# Reading a nanobody interface with a proteinase inhibitor

The target is a small proteinase inhibitor. The site comprises its N-terminal strand, the loop just after it, and a second loop bearing aromatic and acidic side chains.

Target sequence: MQRITDGKSSWPELVGVDAFLAKSTIEKENSDLYVVFLFQGCPETREYIFDRVRLIVDCSNVVIRTPSIG

Starting nanobody (VHH): QLQLQESGPGLVKPSETLSLTCTVSGGSSSGGEILYGWIRQPPGKGLEWIGHIEDSGKTYYNPSLENRVTISVDTSKNQFSLKLSSVTAADTAVYYCARMEINPEKNKIRRVRGQGTLVTVSS

The predicted pose of the binder on its target:
């Protein structure tokens, strides 16, 4: 049985939102997505992962860039 | 309707090359970018992204596998493929092909993942 997922590719409305709230929001909208946190200034790898969303967060756990699939 | 079907040997000997093909049938372009990719799930473990190829031919691979992986597309046959060289028992997994259409202007994706095919690496 193949699996079909329709959804958003990015979440501009989550900039400025608490990271845990942003993660739960994304996962509620699409439970197939793997949401990870990446602290501001950490190296970002160049791979593109179909079902990952990286949340770039500051020291106050606030999302500082538009989350997107990748 | 869009269909993805994995095909290839279910048993591969250690040190040999695992080779899988995904046949895409149905579906139509909606003007978005198309990505063709491979994912695997070892027994009792989570999904692991292997890599993908864009329509342009550009490839992206999981760094842990990138020296052993080749993904290619054959548009004349509506197929894309995975080759994973020098396999060991750690490469035993259910392998899934996937196709994602992404339309950034409409903020939409559609991802289709095949049913999966078990590949066992054993002598």
């Amino acid at each position: 049985m193949q699996r079909i997922t329709d959804g958003k590719s990015s979440w501009p409305e989550l900039v400025g939102v608490d990271a845990f709230l942003a993660k739960s929001t994304i996962e509620k909208e699409n439970s197939d997505l793997y949401v990870v946190f990446l602290f501001q200034g950490c190296p970002e790898t160049r791979e593109y992962i179909f079902d990952r969303v990286r949340l770039i967060v500051d020291c106050s756990n606030v999302v500082i860039r538009t989350p997107s699939i990748g | 309707q869009l269909q993805l079907q994995e095909s290839g040997p279910g048993l591969v000997k250690p040190s040999e090359t695992l080779s899988l093909t995904c046949t895409v049938s149905g579906g139509s372009s909606s003007g978005g970018e198309i990505l063709y990719g491979w994912i695997r799930q070892p027994p009792g473990k989570g999904l692991e992204w292997i890599g993908h190829i864009e329509d342009s031919g550009k490839t992206y691979y999981n760094p842990s596998l990138e020296n052993r992986v080749t993904i290619s597309v054959d548009t004349s046959k509506n197929q894309f493929s995975l080759k994973l060289s020098s396999v060991t028992a750690a490469d035993t997994a259910v392998y899934y092909c996937a196709r994602m259409e992404i339309n950034p202007e409409k903020n939409k994706i559609r991802r289709v993942r095949g049913q999966g095919t078990l590949v066992t690496v054993s002598s």

All structures and binding outcomes here are computational estimates, and none has been measured. Residues are numbered sequentially along each chain, not by an antibody scheme. Each round changes the incumbent, the best binder so far, and is judged against it.

## The Phe50 patch and the Gly7 to Ser10 stretch of the target

What does p.Gly37Glu do in CDR1? Predicted affinity stays about the same, and the starting design remains. Glycine only grazes target Phe50, whereas glutamate rests against it, but the new charge sits near target Asp51 and binder Ala98 loses its own Phe50 contact. Gain and cost may cancel.

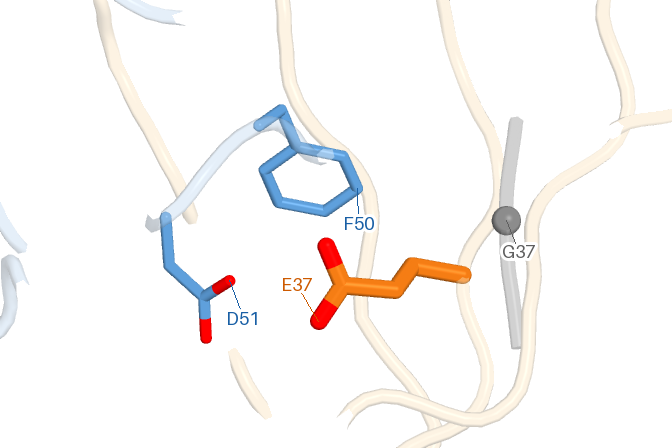
The change p.Gly37Glu beside target Phe50 and Asp51, with the old residue gray, the new one orange and target residues blue. Here and below, any dashes link polar atoms that lie close in one sampled model; only those that persist from model to model count as bonds in the text.

How does p.Tyr60Gln + p.Asn107Trp fare? The predicted effect is negative. In CDR2, Tyr60 only brushes the target, while Asn107 in CDR3 hydrogen-bonds to the backbones and side chains of target Ser9 and Ser10. Tryptophan probably cannot reproduce that network, but the variant has no reliable pose and neither change is isolated.

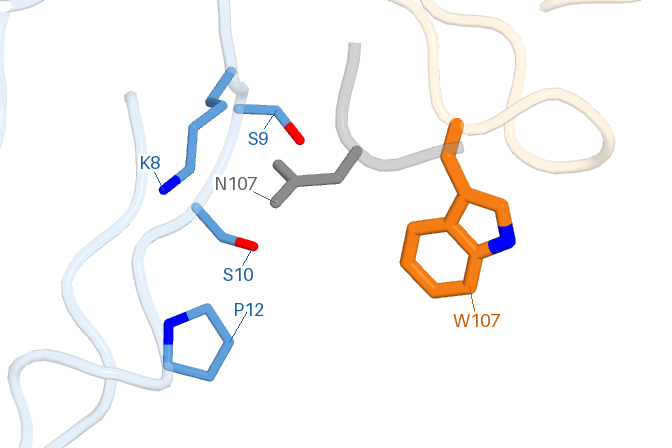
The change p.Asn107Trp, laid onto the incumbent's pose, near target Lys8, Ser9 and Ser10.

What happens with p.Ile109Asn in CDR3? The calculation is essentially indifferent, so isoleucine stays. Asparagine keeps the backbone pairing with target Gly7 and trades packing against Gly7, Ser9 and Ile69 for hydrogen bonds to the Gly7 and Lys8 backbone, apparently an even exchange.

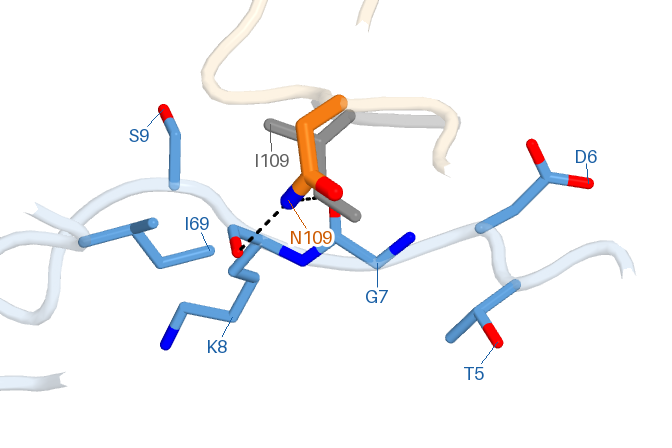
The change p.Ile109Asn near target Gly7, Lys8, Ser9 and Ile69.

And p.Ile109Tyr? This is predicted to improve binding and becomes the incumbent. Tyrosine retains the backbone pairing and the packing against target Gly7 and Ile69, and adds a hydrogen bond to target Asn30. A ring tipped with a hydroxyl can pack and bond at once, which may explain its advantage.

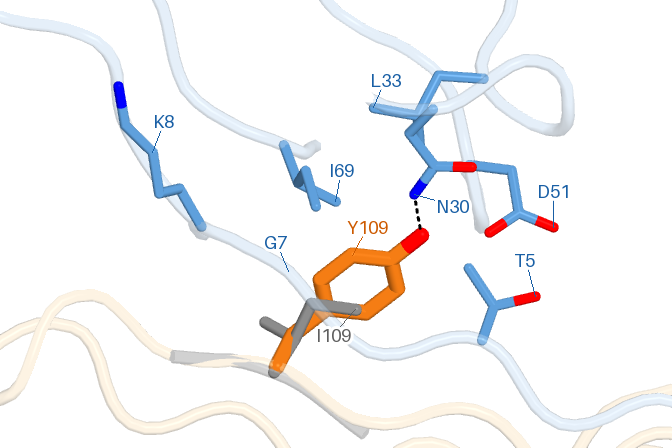
The change p.Ile109Tyr near target Gly7, Asn30 and Ile69.

## The target's Glu47 to Phe50 loop

What follows from p.Tyr60Asn + p.Met100Ala? Predicted affinity increases, and both changes are carried forward. Tyr60 lies against target Glu47 in the incumbent; Asn60 also meets target Tyr48 and hydrogen-bonds to its backbone. In CDR3, Ala100 keeps methionine's contact with target Phe50, which binder Tyr109 now reaches too. The smaller residue may make room, though the credit cannot be divided.

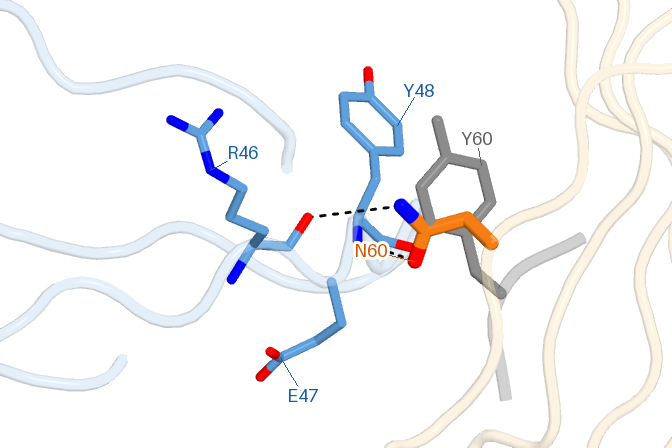
The change p.Tyr60Asn beside target Arg46, Glu47 and Tyr48.

Does p.Leu35Tyr + p.Pro104Asn make a difference? The predicted effect is neutral, and neither is kept. In CDR1, Tyr35 covers target Tyr48 and Phe50 as leucine does. In CDR3, Asn104 turns proline's glancing contact with target Ser9 into a hydrogen bond, perhaps worth little more than a bond to water.

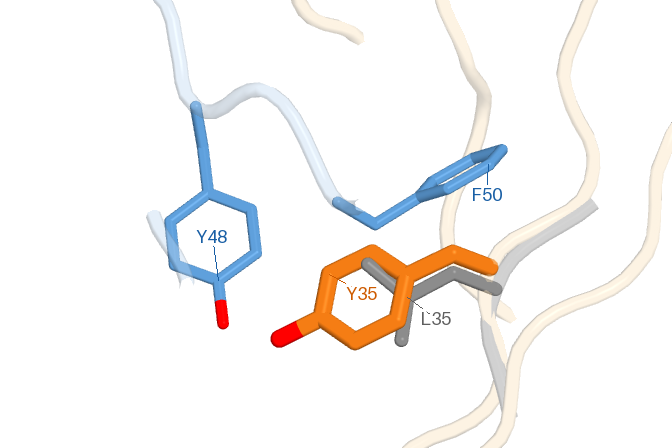
The change p.Leu35Tyr beside target Tyr48 and Phe50.

## CDR3 along the target's N-terminal segment

How does the interface respond to p.Asn107His? Predicted affinity decreases sharply. Asn107 rests on target Lys8 and bonds to Ser9 and Ser10, while the histidine variant cannot be placed with confidence. Histidine also forms hydrogen bonds, so the size and geometry of the amide probably matter more than polarity alone.

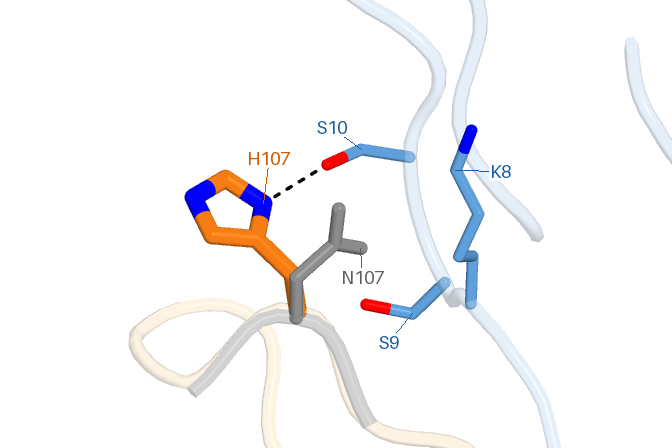
The change p.Asn107His near target Lys8, Ser9 and Ser10.

What about p.Tyr109His + p.Arg111Glu? The pair is strongly disfavored by the calculation, with no dependable pose. In the incumbent, Tyr109 nestles among target Thr5, Ser9, Leu33, Phe50 and Ile69 and hydrogen-bonds to Asp51, while binder Arg111 forms salt bridges with target Asp32 and Asp51. Glutamate would plausibly repel those acids, though either change could contribute.

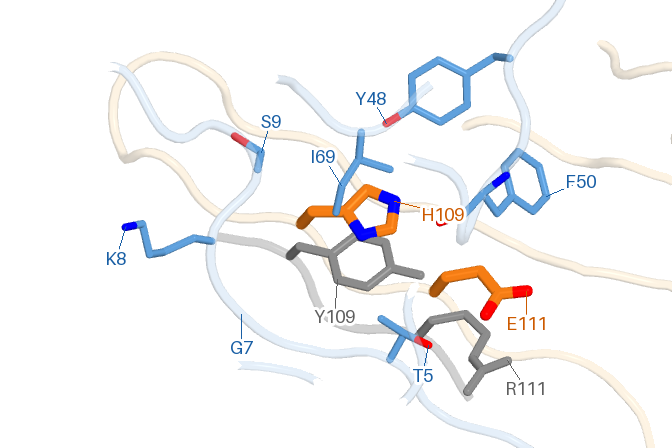
The changes p.Tyr109His + p.Arg111Glu near target Thr5, Gly7, Phe50 and Ile69.

Where does p.Asn107His + p.Tyr109Lys lead? It is computed to be very unfavorable, and its binding arrangement is uncertain. It replaces both the amide that holds the target's serines and the ring beside target Ile69. Since His107 alone already carries a large penalty, lysine's share is unknown.

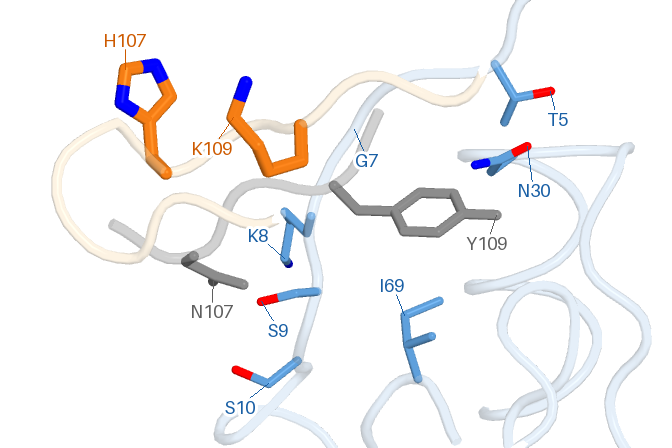
The changes p.Asn107His + p.Tyr109Lys, laid onto the incumbent's pose, near target Ser9, Ser10 and Ile69.

What does p.Tyr109Leu do? The predicted effect is strongly negative, and no trustworthy complex emerges. Leucine lacks the broad ring and the hydroxyl that bonds to target Asp51. That may be only part of the explanation, since isoleucine and asparagine both support a pose in the starting background.

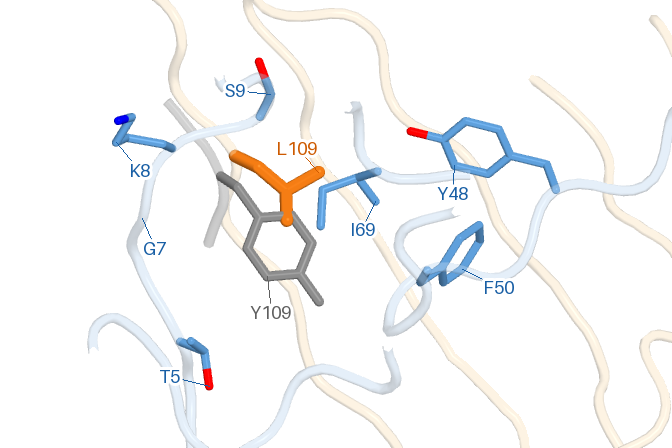
The change p.Tyr109Leu near target Thr5, Ser9, Phe50 and Ile69.

How does p.Gly37Ser + p.Arg111Met compare? It is predicted to impair binding. Ser37 gains contact with target Phe50 as binder Ala98 loses it. Met111 preserves the backbone pairing with target Thr5 but gives up the salt bridges, and binder Tyr109 loses its bond to target Asp51. The missing charge is a likely cause, though it is not isolated here.

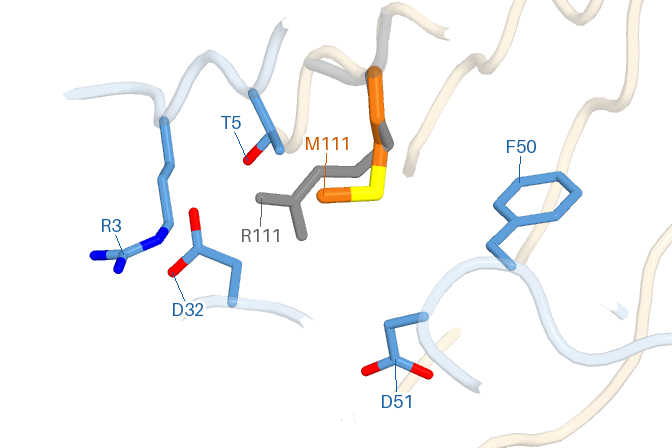
The change p.Arg111Met near target Thr5, Asp32, Phe50 and Asp51.

What comes of p.Ala100Tyr + p.Asn107Ser? Predicted affinity decreases greatly, leaving no firm pose to inspect. Tyrosine may crowd the spot where alanine meets target Phe50, and serine may be too short to bond with both target Ser9 and Ser10. Either could be responsible.

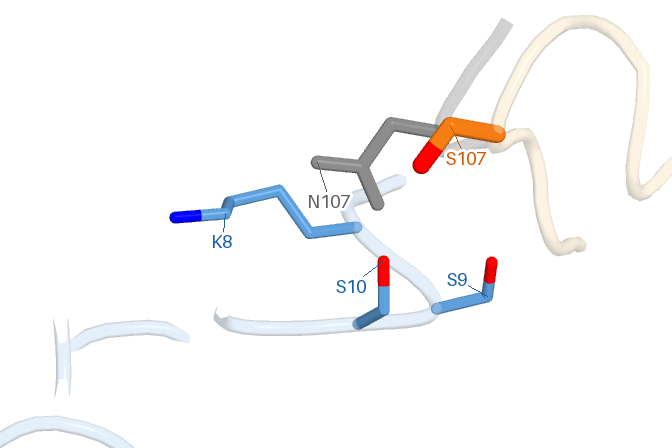
The change p.Asn107Ser near target Lys8, Ser9 and Ser10.

## The target's strand and neighboring aspartates

What is the effect of p.Lys108Asn + p.Arg111Gln? The calculation strongly disfavors it. Binder position 108 stays on the fringe with either residue. Gln111 holds the backbone pairing with target Thr5, but the salt bridges vanish, as does the bond from binder Tyr109 to target Asp51. A neutral polar group seems a poor substitute for a positive charge.

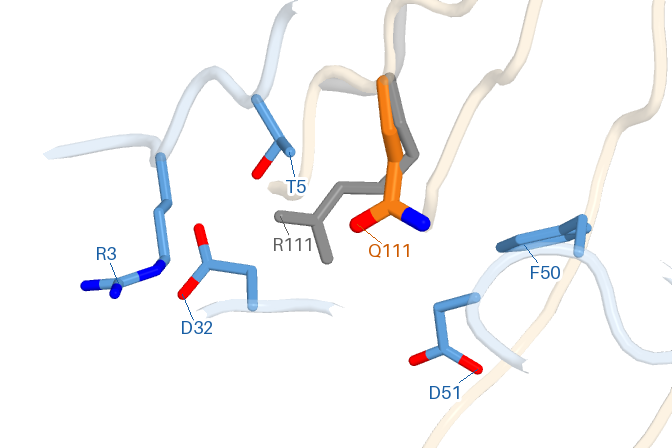
The change p.Arg111Gln near target Thr5, Asp32 and Asp51.

And p.Arg111Tyr on its own? This is predicted to impair binding severely. The ring lies against target Thr5 and Phe50 but forms no salt bridges, and binder Tyr109 loses contacts with target Thr5, Phe50 and Asp51. Arginine appears both to satisfy the acids and to help seat Tyr109.

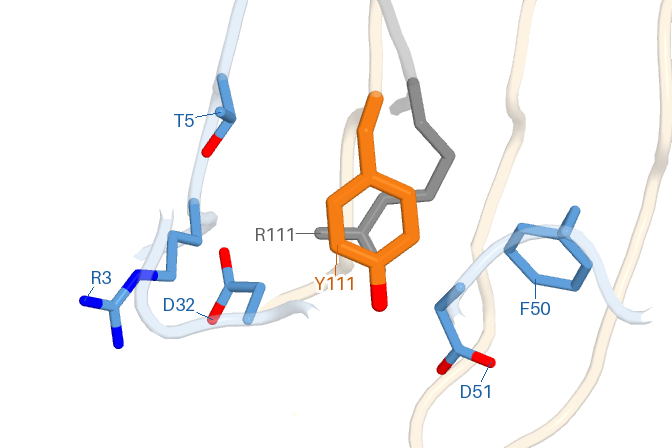
The change p.Arg111Tyr near target Thr5, Phe50 and Asp51.

How does p.Tyr109Gln + p.Arg110Tyr turn out? It is computed to be highly unfavorable. Gln109 still touches target Ser9 and Ile69, but lacks tyrosine's contacts with Thr5, Leu33, Phe50 and Asp51. Binder Tyr110 spans target Ile4 and Asp6, where arginine meets only Asp6.

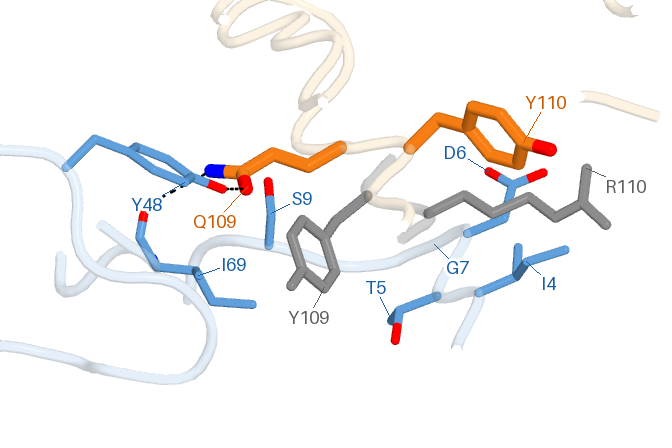
The changes p.Tyr109Gln + p.Arg110Tyr near target Ile4, Asp6, Ser9 and Ile69.

What about p.Ile102Thr + p.Arg110Tyr? The predicted effect is positive, and both enter the incumbent. Tyr110 again covers target Ile4 and Asp6, and binder Lys108 gains a salt bridge to Asp6. In CDR3, Thr102 largely gives up isoleucine's contact with target Tyr48. A ring lying along the strand may help, although neither change is tested alone. The result also suggests that losing Tyr109 drives the previous round's penalty.

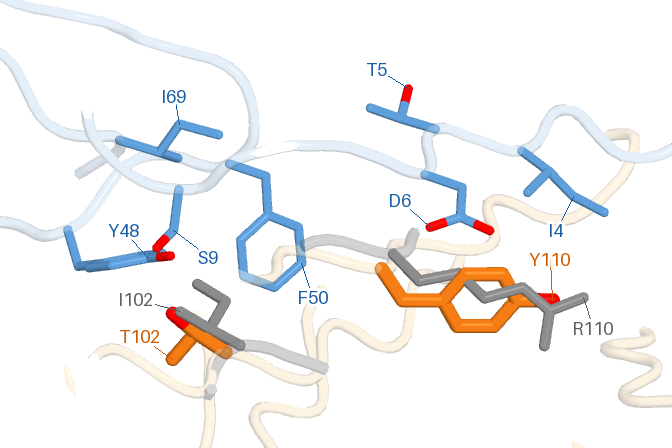
The changes p.Ile102Thr + p.Arg110Tyr near target Ile4, Asp6, Ser9 and Tyr48.

What does p.Asn60Tyr + p.Arg111Ile do to this incumbent? Predicted affinity decreases steeply, with no credible pose. Asn60 here simply leans on target Glu47, whereas binder Arg111 bonds to target Thr5 and the Arg3 backbone and forms a salt bridge with Asp51. Position 111 seems to have more to lose.

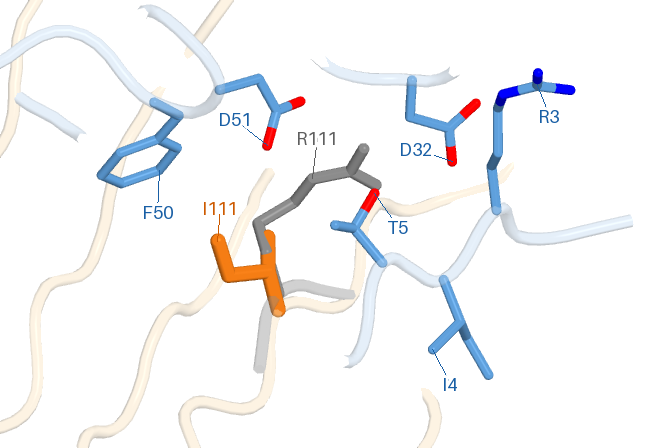
The change p.Arg111Ile from the paired variant, laid onto the incumbent's pose, near target Arg3, Thr5 and Asp51.

And p.Arg111Ile alone? It too is strongly disfavored by the calculation and cannot be reliably placed, so this change suffices for a large penalty. A short, branched hydrocarbon presumably cannot replace arginine's reach, charge and hydrogen bonds.

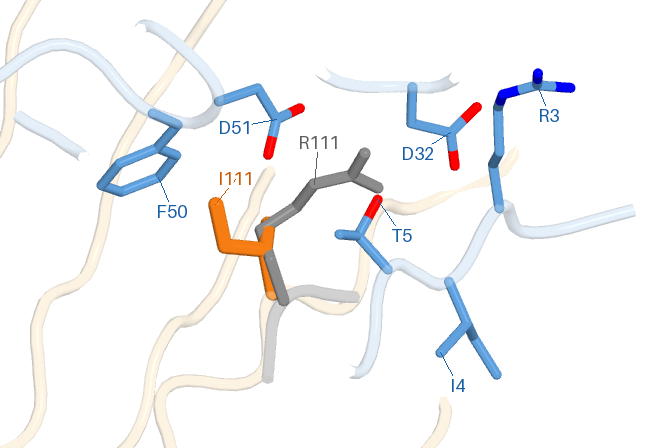
The single change p.Arg111Ile, laid onto the incumbent's pose, near target Arg3, Thr5 and Asp51.

## The whole interface

The best design overall carries p.Tyr60Asn + p.Met100Ala + p.Ile102Thr + p.Ile109Tyr + p.Arg110Tyr. It is predicted to bind far better than the start, with a confidently modelled interface.

Final sequence: QLQLQESGPGLVKPSETLSLTCTVSGGSSSGGEILYGWIRQPPGKGLEWIGHIEDSGKTNYNPSLENRVTISVDTSKNQFSLKLSSVTAADTAVYYCARAETNPEKNKYYRVRGQGTLVTVSS

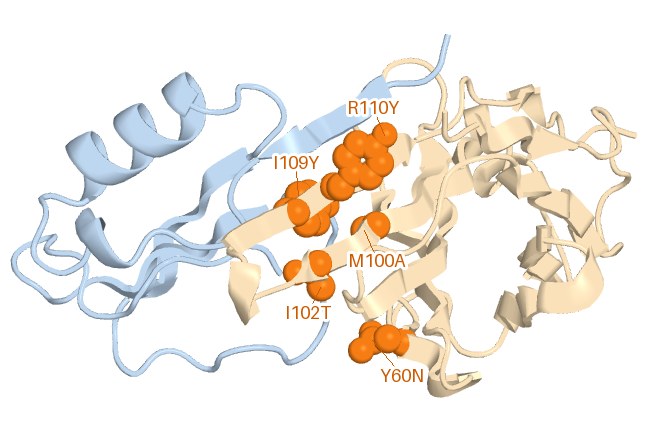
The final complex, with the target pale blue, the binder pale orange and side chains that differ from the start as orange spheres.

The predictions favor a binder whose backbone at positions 109, 111 and 113 pairs with target Gly7, Thr5 and Arg3, with three CDR3 side chains carrying the interface. Asn107 offers a compact amide to target Ser9 and Ser10, Tyr109 supplies aromatic packing and a hydrogen bond to target Asp51, and Arg111 brings a long, positive side chain to the same acid. Around them, binder Asn60 with Ala100, and Thr102 with Tyr110, are favored as pairs.

The calculations argue against resizing binder residue 107, replacing the tyrosine at 109 once it is seated, or removing the positive charge at 111. Extra bulk at binder positions 35 and 37, facing target Phe50, shows no predicted benefit in the variants tried.